# Mutating a nanobody against an arrestin-like protein

The target is an arrestin-like N-terminal domain-containing protein from a Candidatus Lokiarchaeota archaeon, possibly just one domain of it. Its site consists mostly of strands, with some loop residues, and mixes hydrophobic and polar side chains.

Target: MPNIYIKYTISNQKIIYNPGDIISGTFSLENRENQDQKLKKVEIKYVEFYYALQRIIFKHVWNPIMNTLKHRVVDKKRIIKAGETLEYAFKFKLPSTWKVKNSRKIKDWKLILCFFEKTGLVSSTGIDGNGVYEVPAVKKS

Starting nanobody: DVQLVESGGGLVQPGGSLRLSCAASESLFMFFYMAWYRQGPGEQRELVAVIKNDGTTEYADSVKGRFTISRDNAKNMVYLLMSNLRPEDTAVYYCNRVDSTPWGQGTQVTVSS

In silico complex, binder last:
Amino acid sequence: MPNIYIKYTISNQKIIYNPGDIISGTFSLENRENQDQKLKKVEIKYVEFYYALQRIIFKHVWNPIMNTLKHRVVDKKRIIKAGETLEYAFKFKLPSTWKVKNSRKIKDWKLILCFFEKTGLVSSTGIDGNGVYEVPAVKKS
Amino acid sequence: DVQLVESGGGLVQPGGSLRLSCAASESLFMFFYMAWYRQGPGEQRELVAVIKNDGTTEYADSVKGRFTISRDNAKNMVYLLMSNLRPEDTAVYYCNRVDSTPWGQGTQVTVSS
Repeated sequence: MPNIYIKYTISNQKIIYNPGDIISGTFSLENRENQDQKLKKVEIKYVEFYYALQRIIFKHVWNPIMNTLKHRVVDKKRIIKAGETLEYAFKFKLPSTWKVKNSRKIKDWKLILCFFEKTGLVSSTGIDGNGVYEVPAVKKS
Repeated sequence: DVQLVESGGGLVQPGGSLRLSCAASESLFMFFYMAWYRQGPGEQRELVAVIKNDGTTEYADSVKGRFTISRDNAKNMVYLLMSNLRPEDTAVYYCNRVDSTPWGQGTQVTVSS
């Protein structure tokens, strides 16, 4: 299994973010293995997450839904040496609108900034999913 | 952009056991409800088991007490431990987020003497 540890730091972190605000910072990838690994891709996704009331075969449930709002590949085809840490800067302007509309059939909306590494066949937010930042944002329709 | 790879299927005698595995590419895996489905010959795909993001589970009546769904969020894995298998459990098994597409290729389970 890939053993890449992800950390991030948000610059000038706000208590609350509004549509159109800038979010910036750095994130790092640490290769905790004793061997070099090939990073096929390093990427950032910016997503909205919420629960939607849906019918499933057994009953109605609050089903988690995710929509990707922005996506950026920040590196690819890179060797990360045993014990090496790579660091990346990022800067995003938050979208002016969100994809999902207000409805009594949705709840617990949140905005998530995700940092991914891809060393194997699948992308990962690293060990224990640490590459996930829940952005403090207000959903306004 | 979710990729799903099912494995662990095979031929087993009635009463036997198998453990299915599912590798999910989605890094936000820990936020989603995950499920196993199955599709027998000439049948529609049916929901077999669900595991919620808090770890609670639900099962179709036909498999209660025999099947156990579990997840490993650190590895982005979902498992289905199938015990006391019956010929009617013969199907291609698929994992997915609840009520989502696209599907993986599935893994064939055949229960036959």

Every structure and binding effect described here is computed rather than measured. Numbering runs sequentially along each chain, without an antibody scheme. Each mutant is made from, and compared with, the working design, meaning the best so far. All mutations are in the binder.

## 1. D99->N

True or false: with D99->N in CDR3, the binder is predicted to bind less well than the starting design.

Result: False; predicted binding improves. D99 only grazes target Q54 and N63, whereas N99 hydrogen bonds to Q54 and the backbone of target R55. An amide can donate as well as accept hydrogen bonds, which may suit this spot. N99 is carried forward.

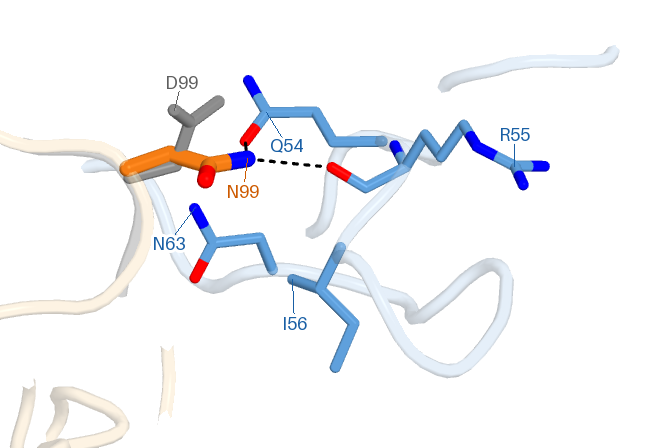
D99->N near Q54, R55 and N63, with the old side chain gray, the new one orange and target residues blue. Dashes in these pictures mark polar contacts in a single prediction; the description keeps to bonds found in a majority of the models.

## 2. Y33->K

Does Y33->K in CDR1 impair predicted binding?

Result: Yes, severely. Y33 lies against target W62, N63 and P64 and hydrogen bonds to the W62 backbone. With lysine, the binder cannot be placed reliably, suggesting that a flexible, charged chain is a poor substitute for the ring. Y33 stays.

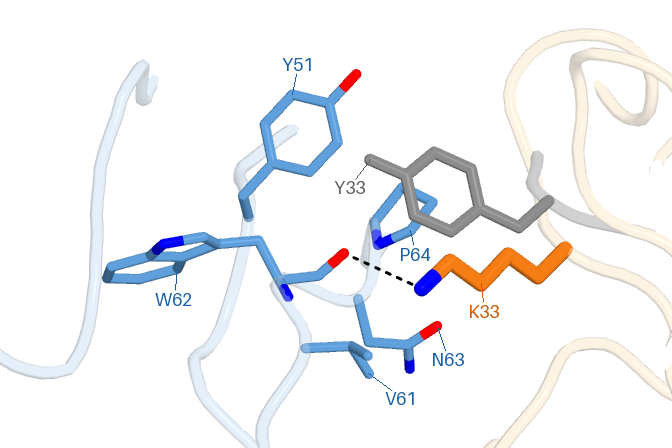
Y33->K beside target V61, W62, N63 and P64.

## 3. S27->G and R97->P

Would the binder be expected to bind better or worse after S27->G in CDR1 and R97->P in CDR3?

Result: Much worse. S27 rests on target F116 and S123, while R97 hardly reaches target P64. The mutant has no dependable binding mode and is dropped. Glycine loosens a backbone and proline constrains it, so either could disturb its loop.

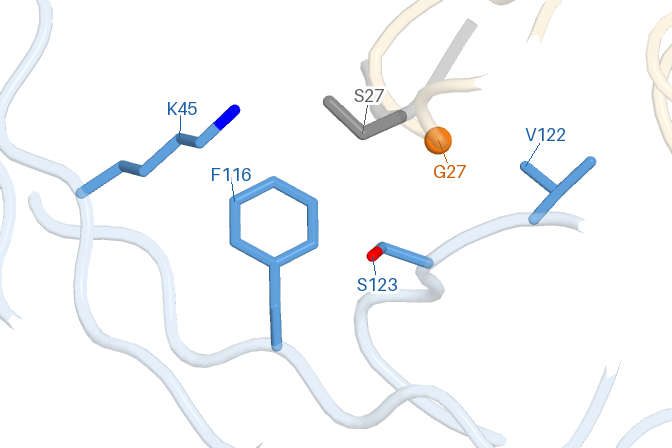
S27->G near target F116, V122 and S123.

## 4. F32->L and Y59->L

True or false: with F32->L in CDR1 and Y59->L in CDR2, predicted binding falls below the working design's.

Result: False; it is about the same. Leucine takes over the contact of F32 with target M66, and position 59 only brushes target F58 either way. Neither ring seems essential, but neither mutation is kept.

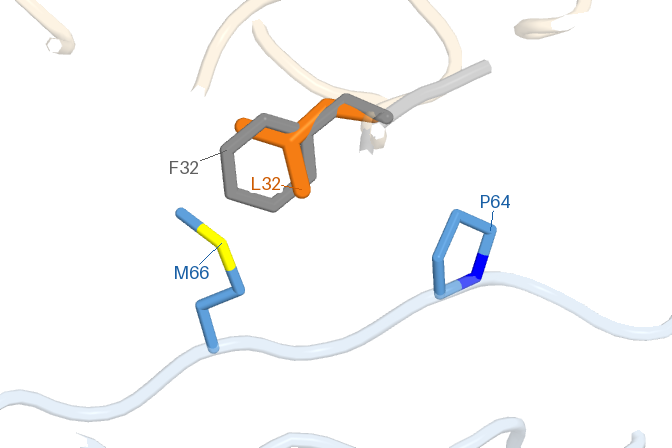
F32->L beside target P64 and M66.

## 5. V98->Y

Does V98->Y in CDR3 impair modelled binding?

Result: Yes, greatly. V98 sits against target N63 and hydrogen bonds to it through its own backbone. The mutant yields no trustworthy complex, perhaps because tyrosine is too bulky for such a close approach. V98 stays.

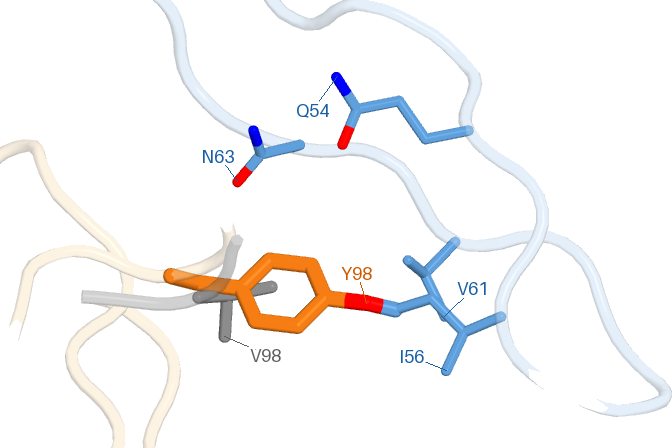
V98->Y among target Q54, I56, V61 and N63.

## 6. E58->I

Would predicted binding be better or worse after E58->I in CDR2?

Result: Better. Binder E58 forms a salt bridge with target K59. Isoleucine gives that up but lies against target F58 and K59, while the binder's framework K75 leaves target M1. Nonpolar contact may be worth more here than the charge pair. I58 joins the working design.

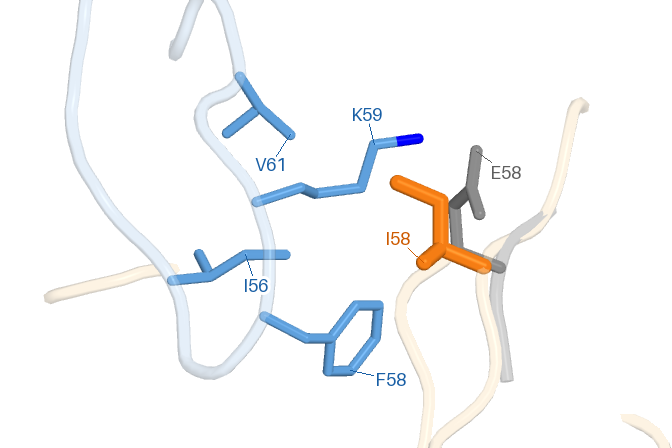
E58->I near target I56, F58 and K59.

## 7. S27->L and Y33->P

True or false: with S27->L and Y33->P in CDR1, the binder is expected to bind less well.

Result: True, by a wide margin. No reliable placement emerges, and both mutations are discarded. Proline removes the ring that spans target Y51 and W62 to P64, while leucine might crowd target F116 and S123. Mutant 2 makes losing Y33 a plausible cause, without clearing L27.

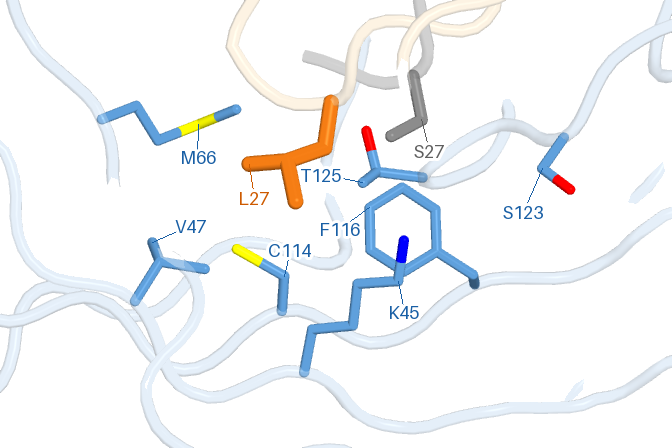
S27->L near target K45, F116 and S123.

## 8. L28->F

Does L28->F in CDR1 impair predicted binding?

Result: No, it is essentially intact. Both side chains meet target M66, C114 and F116, so the larger one finds no new partner. Binder F32 gains target P64, but binder S27 and N53 lose their contacts with target S123 and Y51, respectively. L28 stays.

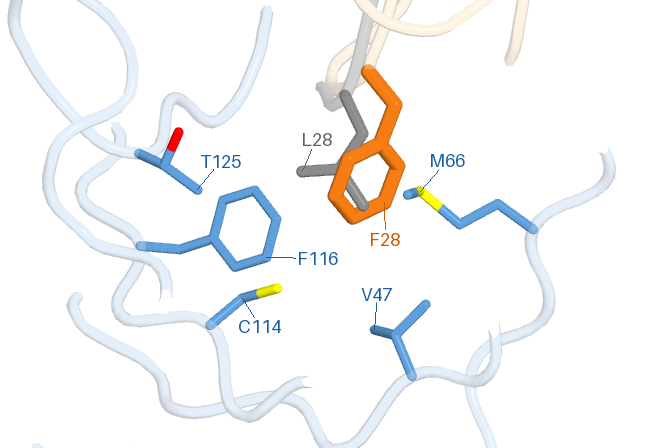
L28->F against target M66, C114 and F116.

## 9. E26->M

Would the binder be expected to bind better or worse after E26->M in CDR1?

Result: Better. Both residues only skim target V122, so direct contact explains little. Neighbouring binder S27 trades its packing against target S123 for a hydrogen bond to that residue's backbone, hinting at a loop adjustment. M26 is carried forward.

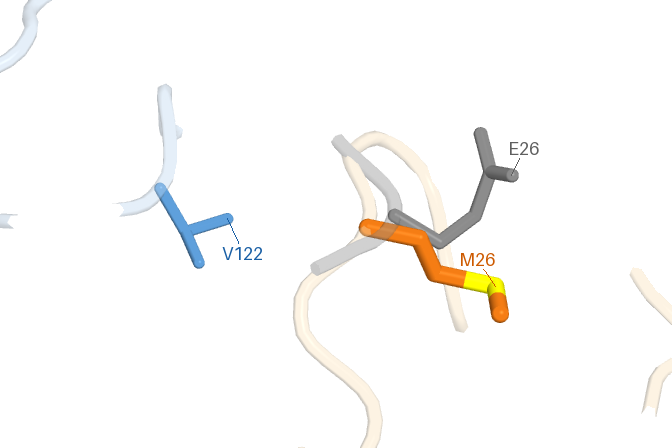
E26->M near target V122.

## 10. L28->F

True or false: with M26 now present, L28->F lowers predicted binding.

Result: False; it is about level. F28 keeps target M66 and F116 but misses C114, and binder F31 loses target F49 and M66. The two binder rings may compete for space. Gains elsewhere, at target Q54, I56 and I57, may compensate. The working design is unchanged.

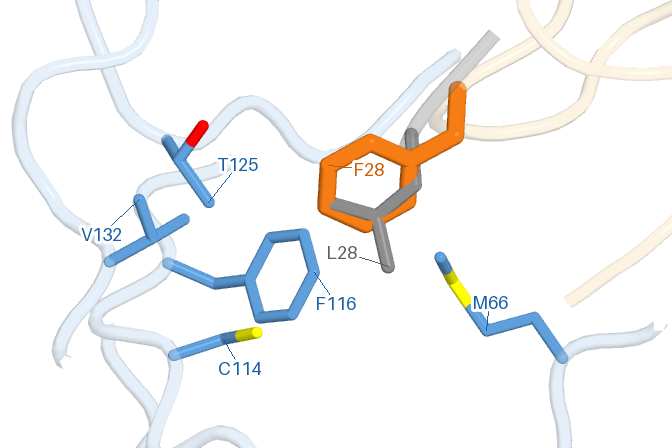
L28->F near target M66, C114, F116 and V132.

## 11. F31->L and K52->L

Do F31->L in CDR1 and K52->L in CDR2 impair modelled binding?

Result: Yes. F31 covers target F49, M66 and I112, whereas leucine reaches only F49. Position 52 has no lasting target contact in either form, but binder Y33 and N53 both lose target Y51. The pair is dropped, and this mutant alone cannot apportion the blame.

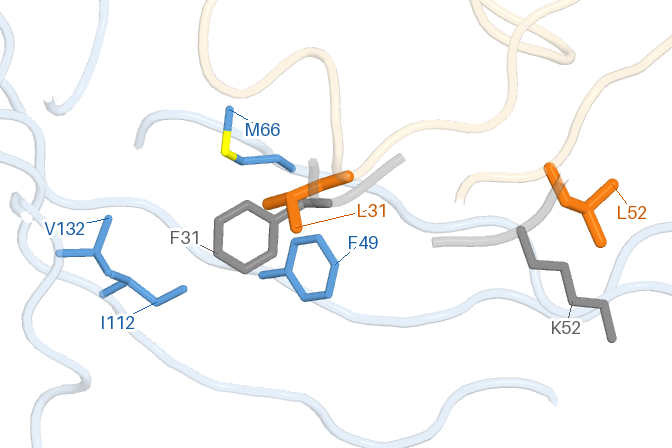
F31->L and K52->L, with target F49, M66, I112 and V132.

## 12. K52->L

Would predicted binding be better or worse after K52->L alone?

Result: Far worse. Neither side chain holds a steady contact, yet the binder shifts, gaining contacts with target I56 and I57 and losing some with Y51 and F58. K52 may support the binding geometry indirectly, though the contacts do not show how. It stays.

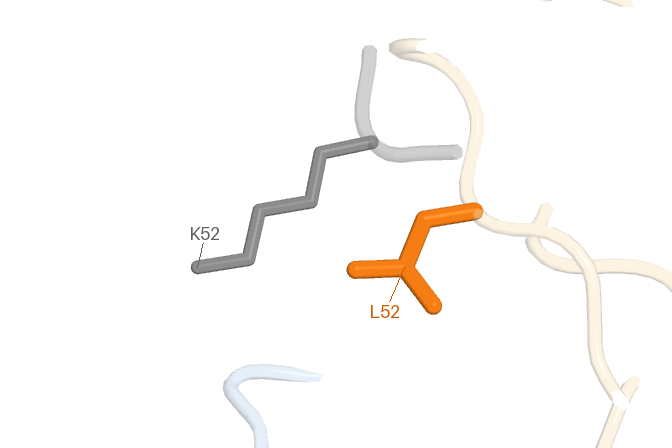
K52->L, with no target residue close enough to draw.

## 13. F31->L

True or false: with F31->L alone, predicted binding weakens.

Result: False; it is much the same. L31 keeps target F49 while giving up M66 and I112, and binder L28 loses target F116. The smaller hydrophobic side chain seems sufficient, which points to K52->L as the liability in mutant 11. The working design retains F31.

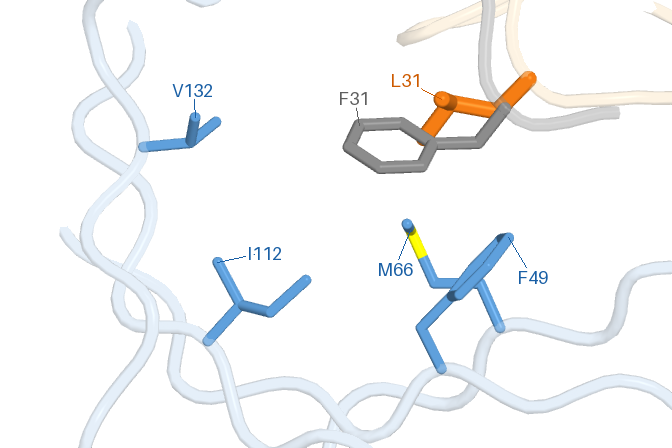
F31->L beside target F49, M66 and I112.

## 14. F31->P

Does F31->P impair predicted binding?

Result: Yes, badly. Like leucine, proline touches only target F49, but now the binder shifts and its S27 loses the hydrogen bond to target S123. Since leucine is tolerated, proline's backbone restriction is the likelier problem. It is rejected.

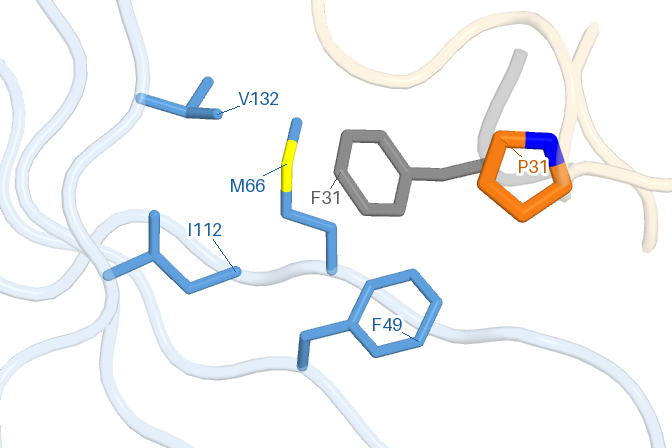
F31->P beside target F49, M66 and I112.

## 15. L28->F and F31->L

Would the binder be expected to bind better or worse after L28->F and F31->L together?

Result: Better, although each alone is neutral. L31 keeps only target F49, while F28 holds target M66, C114 and F116 and extends to T125 and V132. Shrinking position 31 probably makes room for the ring at 28. Binder K52 also gains contact with target V61. Both mutations are carried forward.

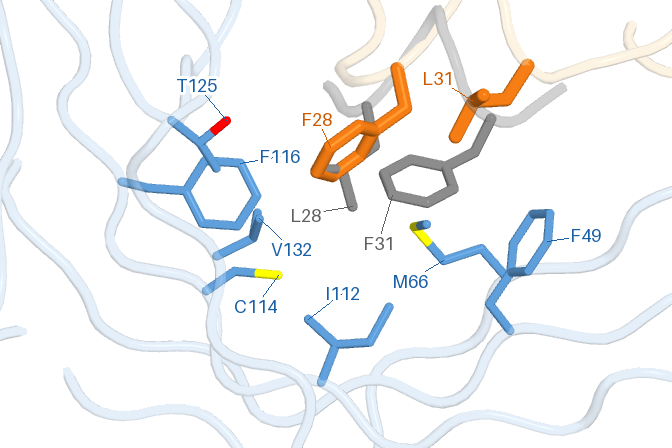
L28->F and F31->L, with target F49, M66, C114, F116, T125 and V132.

## 16. L31->Y and N99->D

True or false: with L31->Y in CDR1 and N99->D in CDR3, the binder is predicted to bind less well.

Result: True, far less well. Y31 adds target M66 to its F49 contact. D99 still hydrogen bonds to target Q54 but no longer packs against it, and binder K52 loses target V61. A ring at 31 could crowd F28, and D99 reverses an earlier gain, but the effects cannot be separated. Neither is kept.

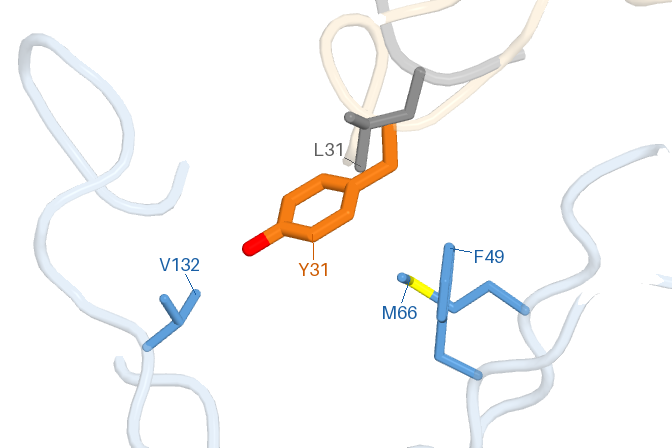
L31->Y near target F49, M66 and V132.

## 17. I58->L

Does I58->L in CDR2 impair modelled binding?

Result: No, it stays similar. Binder I58 now lies against target I57 and K59, and leucine keeps only K59. Nonpolar character seems to matter more than exact branching. I58 stays.

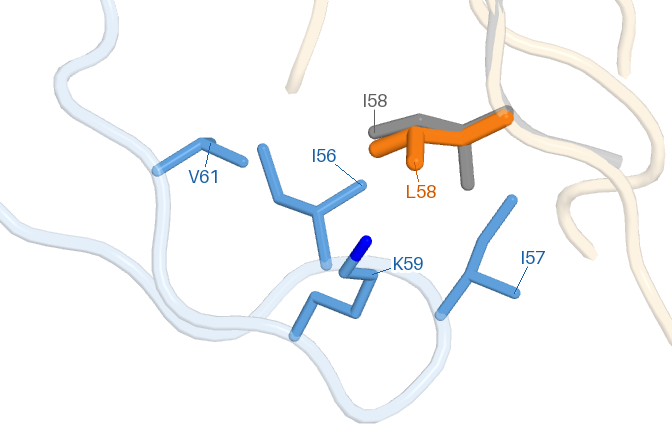
I58->L near target I56, I57 and K59.

## What this target wants from a binder

The best design is mutant 15, carrying E26->M, L28->F, F31->L, E58->I and D99->N. It is predicted to bind far better than the starting nanobody, with a confidently modelled interface.

Final design: DVQLVESGGGLVQPGGSLRLSCAASMSFFMLFYMAWYRQGPGEQRELVAVIKNDGTTIYADSVKGRFTISRDNAKNMVYLLMSNLRPEDTAVYYCNRVNSTPWGQGTQVTVSS

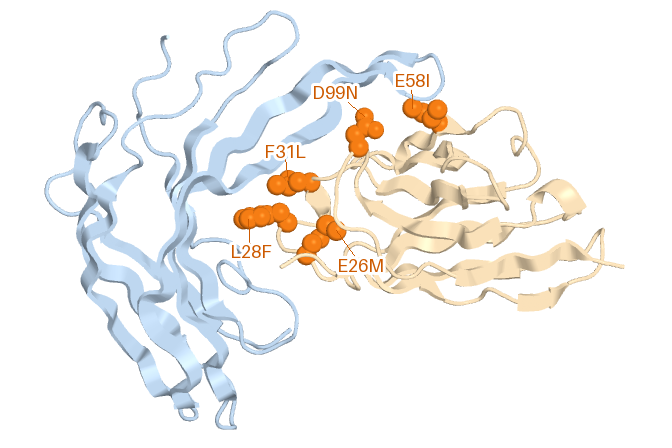
The final complex, with the target pale blue, the binder pale orange and side chains that differ from the start as orange spheres.

The predictions favor hydrophobic CDR1 side chains whose sizes complement each other: F28 on the target patch around M66, C114, F116 and V132, paired with the smaller L31 on target F49. Binder position 32 appears to accept phenylalanine or leucine against target M66. Methionine is preferred to glutamate at binder position 26, beside S27 and its hydrogen bond to target S123.

Along target Q54 to P64, they favor the binder's Y33 ring, a compact V98 and the neutral amide of N99. Binder position 58 does best with isoleucine or leucine, even next to target K59. Binder K52 is worth keeping despite its sparse contacts.

The predictions argue against lysine at binder position 33, tyrosine at 98, leucine at 52 and proline at 31. The pairs S27->G with R97->P, S27->L with Y33->P, and L31->Y with N99->D also fare poorly, though their individual shares remain unknown.